Engineer: How does a nanobody grip a small, acidic protein where greasy helical side chains lie among carboxylates? The target is a phosphopantetheine attachment site domain from Bacillota.

Target sequence: MEELLEILNEIDDSIDYENETALIDDQLLDSFAIITLVSELEDAFDISIEASEMMPVNFNSAKAIWAMVQRLQED

Starting nanobody: QVQLQESGGGLVQAGGSLRLSCTTSGFTFGIAIESWFRQAPGEEREFVGAILSVFGITDYADSVKGRFTISRDNAKNTFYLQMNSLKTEDTAVYYCARLSNLGRGNFEEVWGQGTQVTVSS

Folding the sequences together gives this model.
Amino acid sequence: MEELLEILNEIDDSIDYENETALIDDQLLDSFAIITLVSELEDAFDISIEASEMMPVNFNSAKAIWAMVQRLQED
Amino acid sequence: QVQLQESGGGLVQAGGSLRLSCTTSGFTFGIAIESWFRQAPGEEREFVGAILSVFGITDYADSVKGRFTISRDNAKNTFYLQMNSLKTEDTAVYYCARLSNLGRGNFEEVWGQGTQVTVSS
């Protein structure tokens, strides 16, 4: 979780990730930020994020992103 | 290998409209950003807009917001730049690009050859 917040803040440090619930729905991250995030998550946590995981429900909050990461690490 | 081909460029009067197409050929997979850039003579290449198709998120440069629209037709492996209310300042060579996440920190960046758009007064 702490490493996830570090990655998010490197991408955009103006967002209150602990309280934000609409990162995708409100378009708080642009296209380049999102693809960078995916790449950083894959590298940092040694996971593969497939297109099927690219849903707003998985990316709208730091909590949702973390849950997705933990699930992909178990696979 | 992925290849991109622009089409639809040409000469248009100010206030007019033009639609550029970028057709992707070859095997495409993974998460990708499909983008338009432009370069006027003597200027640096400028971002115009992008689409992240998995979320349907579009991004635009401030200079084109409200006038240009990016869309994608998945069945044709083609994405578009609809340019409305064109100004002489929009004259440039327009390039399409695709940035693909291949996984494991690997990216593939592919560019088209460019298409000339000329807006006359």

Analyst: Every structure and binding effect here is a computed estimate, presumably reasonable but not measured. Numbering runs sequentially along each chain, without an antibody scheme.

Engineer: What's the verdict on G105R in the binder's CDR3?

Analyst: Neutral, with predicted binding about unchanged. Glycine grazes target S39. Arginine adds a backbone hydrogen bond there and salt bridges to target E40 and D43, but exposed ion pairs may barely repay the cost of shedding water. The start remains the working design.

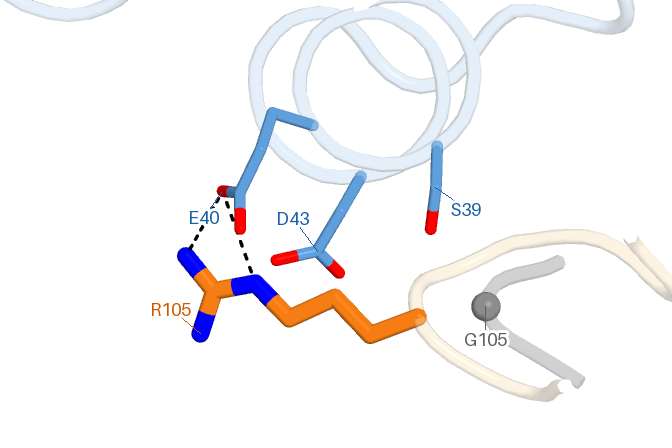
G105R beside target S39, E40 and D43, with the old side chain gray, the new one orange and target residues blue. In every panel, a dashed line is a polar contact in that particular model; some don't hold up in repeat predictions, and the text doesn't count them.

Engineer: Up, down or flat: how does L52K in CDR2 affect binding?

Analyst: Sharply down, in the prediction. Leucine rests against target S31 and I34, while the lysine variant has no reliable placement. Burying a charge there is probably costly.

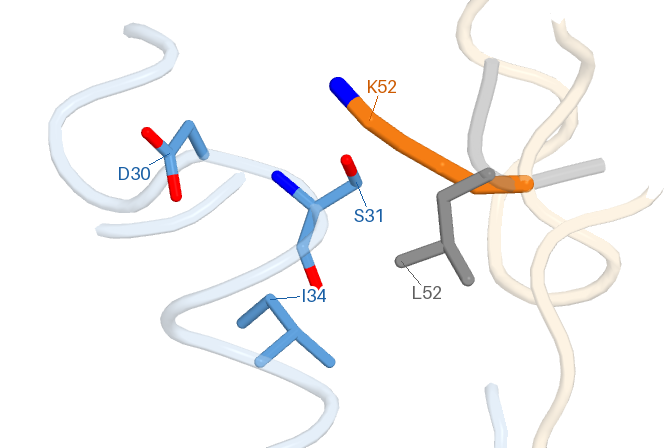
L52K near target D30, S31 and I34.

Engineer: Will the target be bound less tightly after N101V in CDR3?

Analyst: No, about equally tightly, as modelled. Asparagine touches target I35 and hydrogen-bonds to E42. Valine keeps the first contact and trades the bond for packing against target S39, apparently an even exchange. The binder keeps N101.

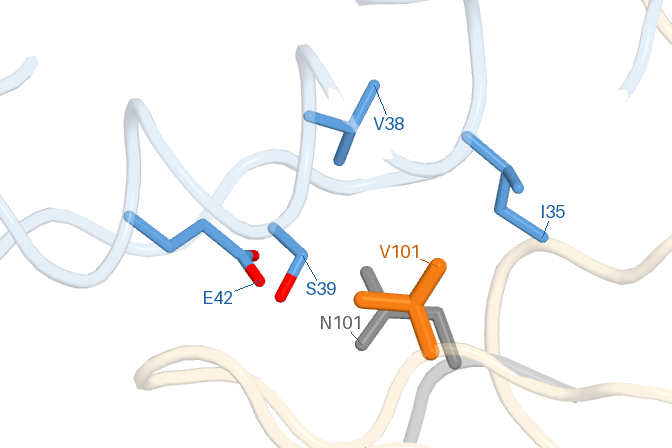
N101V among target I35, V38, S39 and E42.

Engineer: Were the binder to carry I33F+L52T, how would it fare?

Analyst: The prediction is far worse than the working design. Binder I33, in CDR1, ordinarily meets target S31, F32 and I35, beside the patch that binder L52 covers. The variant cannot be placed confidently. Crowding by the ring or lost leucine packing could be responsible.

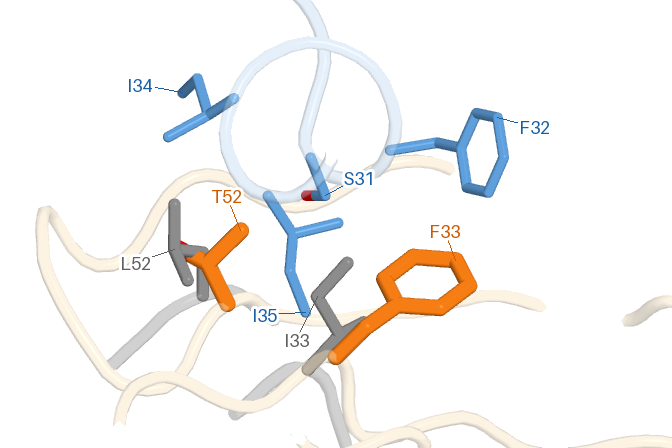
I33F+L52T with target S31, F32, I34 and I35.

Engineer: Classify L52S: affinity-enhancing, affinity-reducing or neutral?

Analyst: Predicted to be affinity-reducing, with no dependable bound structure. Small, polar serine presumably cannot replace leucine's cover over target S31 and I34.

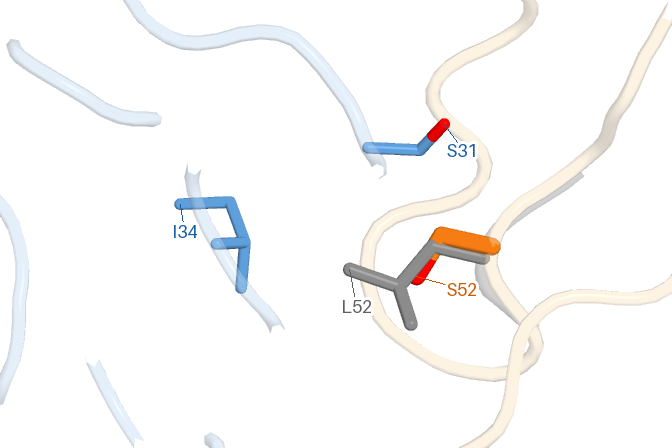
L52S beside target S31 and I34.

Engineer: Does R104Y in CDR3 improve complementarity?

Analyst: No, computed binding is about the same. Arginine's salt bridge to target D46 gives way to a backbone hydrogen bond with target E42 and packing against I47 and S48. These seem to balance, and the swap is left out.

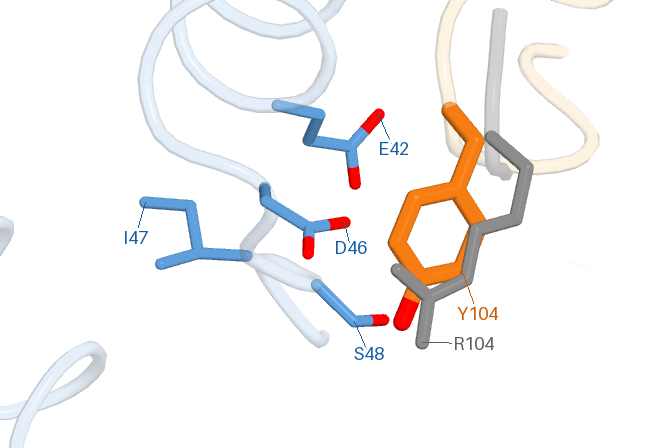
R104Y near target E42, D46, I47 and S48.

Engineer: What's the verdict on I33V?

Analyst: Favourable: predicted binding improves, and this becomes the working design. Valine is one carbon smaller yet still reaches target S31, F32 and I35, while binder L99 now meets target F32. The trim may let neighbouring side chains settle closer.

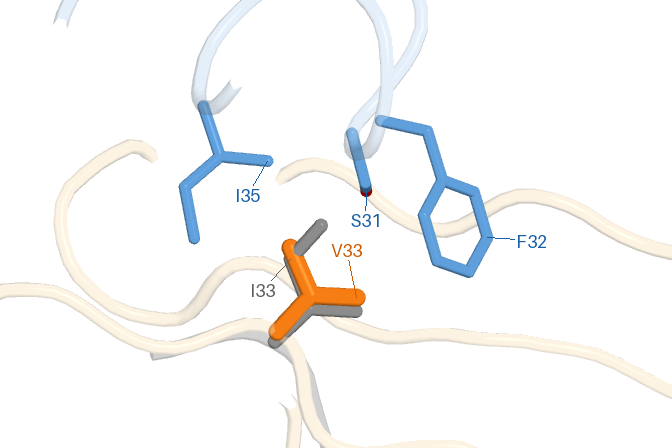
I33V against target S31, F32 and I35.

Engineer: Up, down or flat for L52Y+G105I?

Analyst: Far down, by prediction. Leucine packs against target S31 and I34, with a backbone hydrogen bond to the serine, and glycine skims target S39. The new contacts are too uncertain to describe. Tyrosine may be too bulky, though the swaps aren't separated.

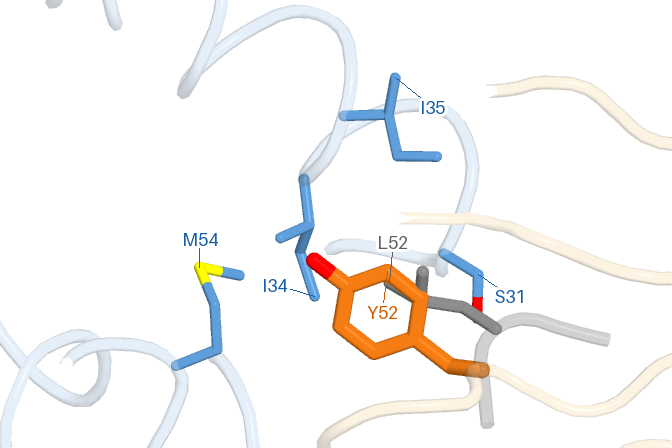
L52Y amid target S31, I34, I35 and M54.

Engineer: Will D59R in CDR2 loosen the hold on the target?

Analyst: Yes, modelled binding is weaker. Aspartate sits near the like charge of target D30, and arginine turns that into a salt bridge. However, it gives up hydrogen bonds to the backbone and side chain of target S31, which seem to be worth more than matching the charge.

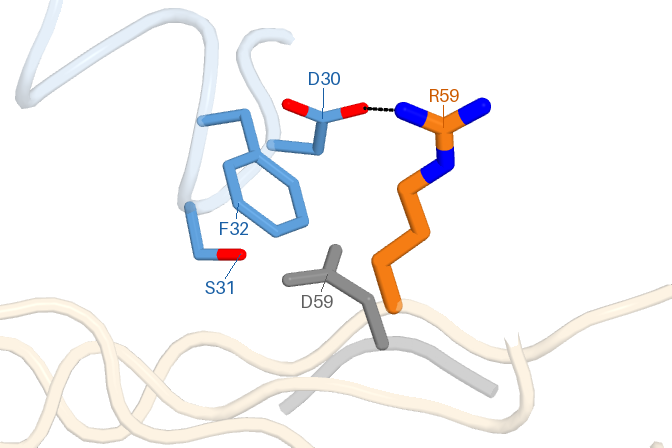
D59R beside target D30, S31 and F32.

Engineer: How would a binder carrying L52I+G105F fare against the working design?

Analyst: It is expected to do worse. Isoleucine retains leucine's contacts with target S31 and I34. Phenylalanine, replacing a barely engaged glycine, adds a backbone hydrogen bond to target S39 and leans on E40. The contacts don't explain the decline.

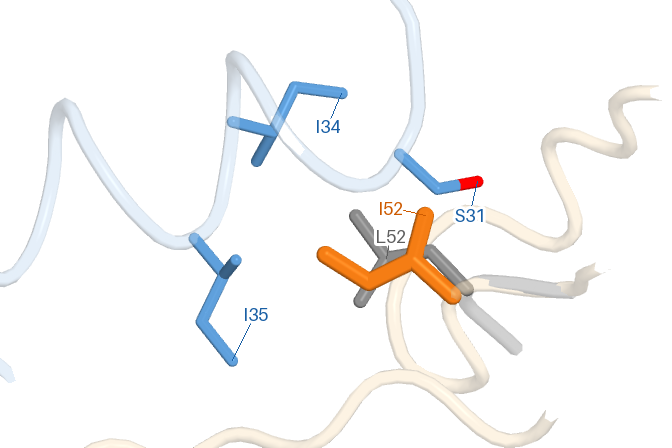
L52I with target S31, I34 and I35.

Engineer: How would you classify A50I+V54L, both in CDR2?

Analyst: Affinity-reducing, as computed. Binder position 54 touches target M54 either way, but position 50 shifts from target F32 to S31. Binder V33 and framework F47 also lose target F32, and binder D59 stops packing against target D30. Isoleucine may wedge this cluster apart, although it isn't varied alone.

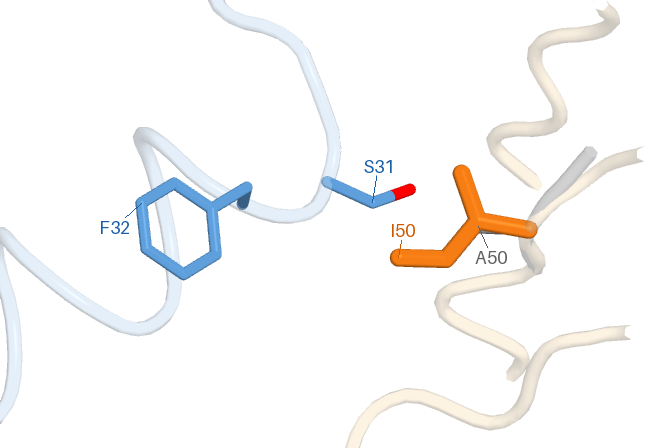
A50I next to target S31 and F32.

Engineer: Does A32F+V54L improve the fit?

Analyst: Yes, predicted binding improves, and both swaps join the working design. Leucine reaches target A51 as well as M54, and binder I31 gains target I35 and I49. The new CDR1 phenylalanine only brushes target I35, as alanine does, so any contribution from it may come through loop shape. Neither swap can take sole credit.

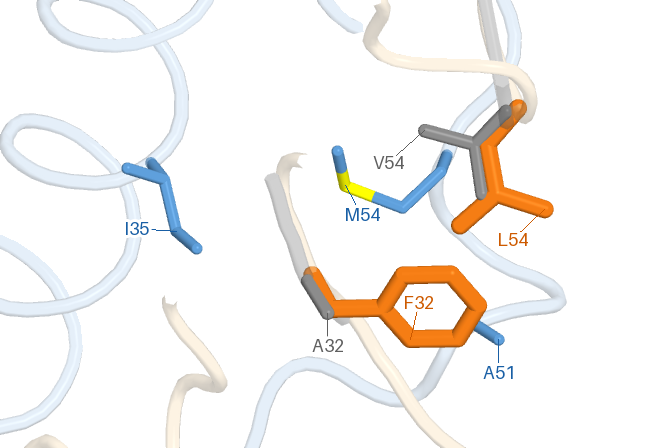
A32F+V54L with target I35, A51 and M54.

Engineer: What's the verdict on L99I in CDR3?

Analyst: Very unfavourable, with much weaker binding predicted. Both isomers contact target F32, and binder N101 even gains target S39, so the contacts leave the loss unexplained. Branching nearer the backbone may fit poorly here.

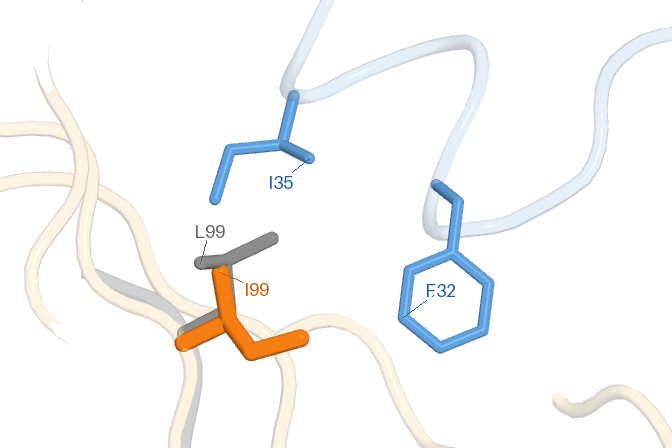
L99I near target F32 and I35.

Engineer: Is binding up, down or flat with L52Y+N101M?

Analyst: Steeply down, as modelled. The working design has leucine on target S31 and I34, and asparagine on target I35 and E42, while the variant finds no trustworthy arrangement. Tyrosine at binder position 52 is again a suspect, but methionine cannot be cleared.

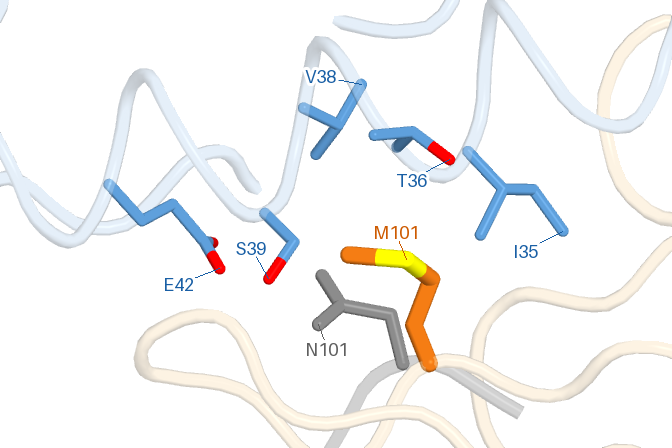
N101M among target I35, T36, V38, S39 and E42.

Engineer: Will the target be held less tightly after A50L?

Analyst: Yes, far less tightly, the prediction says. Alanine's methyl sits against target F32, and with leucine the binding geometry is uncertain. Together with the isoleucine variant, this suggests room for only a small side chain.

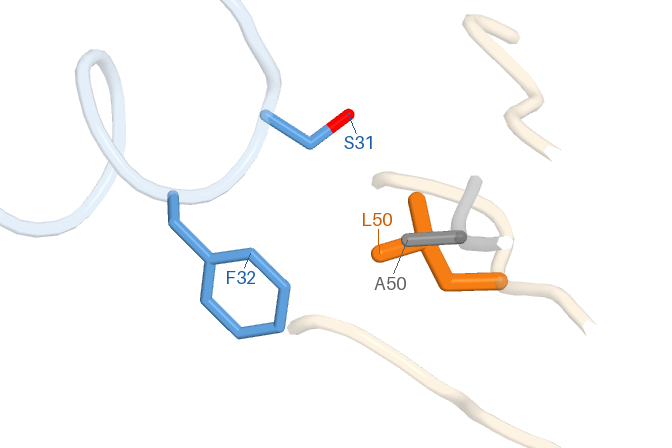
A50L beside target S31 and F32.

Engineer: Were the binder to carry L99T, how would it compare?

Analyst: It is predicted to fall far below the working design. Leucine presses against target F32, whereas threonine hardly reaches target F32 or I35, and binder I31 loses target I49 and A51. Threonine shares isoleucine's early branching, so leucine's shape probably matters along with its greasiness.

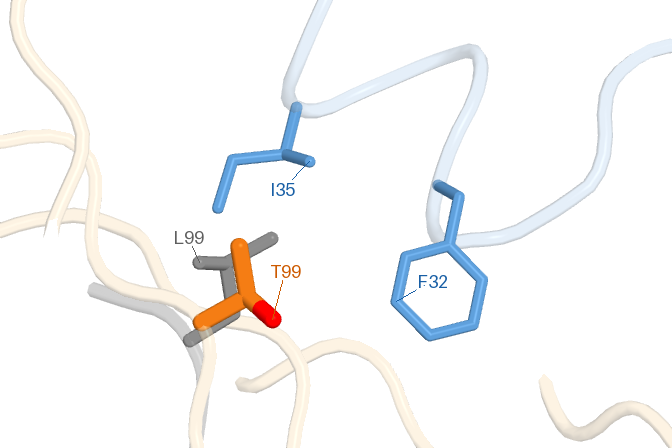
L99T near target F32 and I35.

Engineer: Is S35V+F55M enhancing, reducing or neutral for affinity?

Analyst: Strongly reducing, as computed. In CDR1, valine firms up serine's glancing contact with target F32. In CDR2, methionine keeps target M54, M55, P56 and F59 but loses I24 and I34. Binder L52 and I57 also lose their backbone hydrogen bonds to target S31, and binder I31 loses target I49. Either swap might be unseating CDR2.

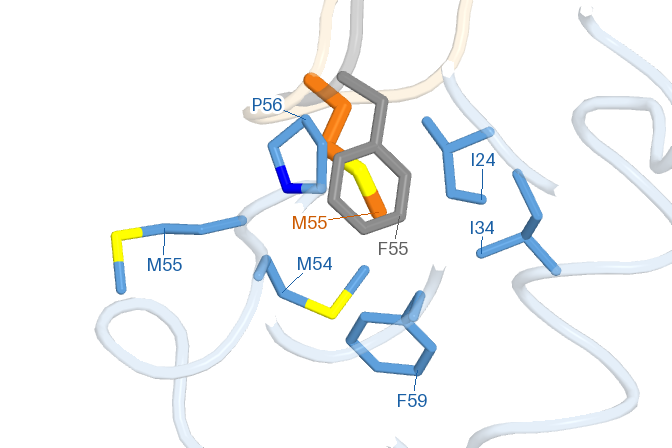
F55M with target I24, I34, M54, M55, P56 and F59.

Engineer: Does F107Q in CDR3 make the surfaces more complementary?

Analyst: No, modelled binding worsens. The ring covers target I35 and S39, while glutamine holds only the serine. Binder L99 and N101 make new contacts with target I35, but the bond to target E42 goes, and binder I31 loses target I49 and A51. A polar amide seems a poor substitute over this hydrophobic patch.

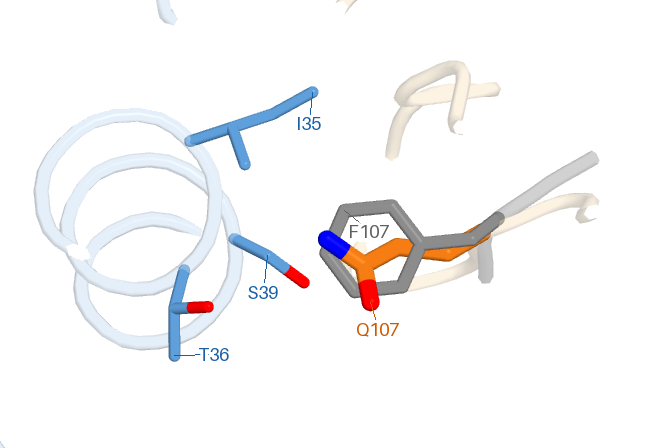
F107Q beside target I35, T36 and S39.

Engineer: What's the verdict on F55L?

Analyst: Favourable: predicted binding improves, and the swap is kept. Leucine gives up target F59 but retains I24, I34, M54, M55 and P56. Binder I57 gains packing against target D30, and binder D59 against target S31. A compact, branched side chain may let CDR2 seat more closely.

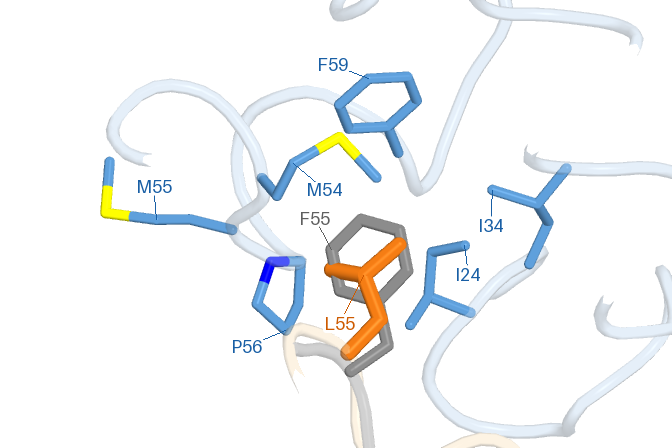
F55L with target I24, I34, M54, M55, P56 and F59.

Engineer: Which design ranks highest overall?

Analyst: The one carrying A32F+I33V+V54L+F55L. It is predicted to bind far better than the start, with a confidently modelled interface.

Its sequence: QVQLQESGGGLVQAGGSLRLSCTTSGFTFGIFVESWFRQAPGEEREFVGAILSLLGITDYADSVKGRFTISRDNAKNTFYLQMNSLKTEDTAVYYCARLSNLGRGNFEEVWGQGTQVTVSS

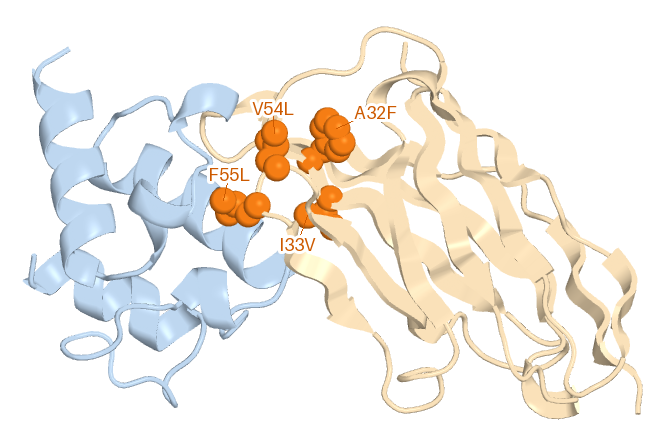
The whole final complex, with the target pale blue, the binder pale orange and the side chains that differ from the start as orange spheres.

Engineer: So what does this target want from a binder?

Analyst: The predictions favor closely sized hydrophobic side chains. Around target F32, that means binder V33, F47, a small A50 and leucine at 99. Binder L52 covers target S31 and I34, while binder I31, L54 and L55 gather around target M54, and binder F107 covers target I35. The favored polar anchor is target S31, hydrogen-bonded by binder D59 and through backbone bonds with binder L52 and I57.

They argue against charged or small polar residues at binder position 52, where no replacement variant matches leucine. They also disfavor bulk at 50, early branching at 99, glutamine at 107 and arginine at 59. Binder positions 101, 104 and 105 tolerate their single swaps, but extra salt bridges to the acidic rim bring no predicted gain.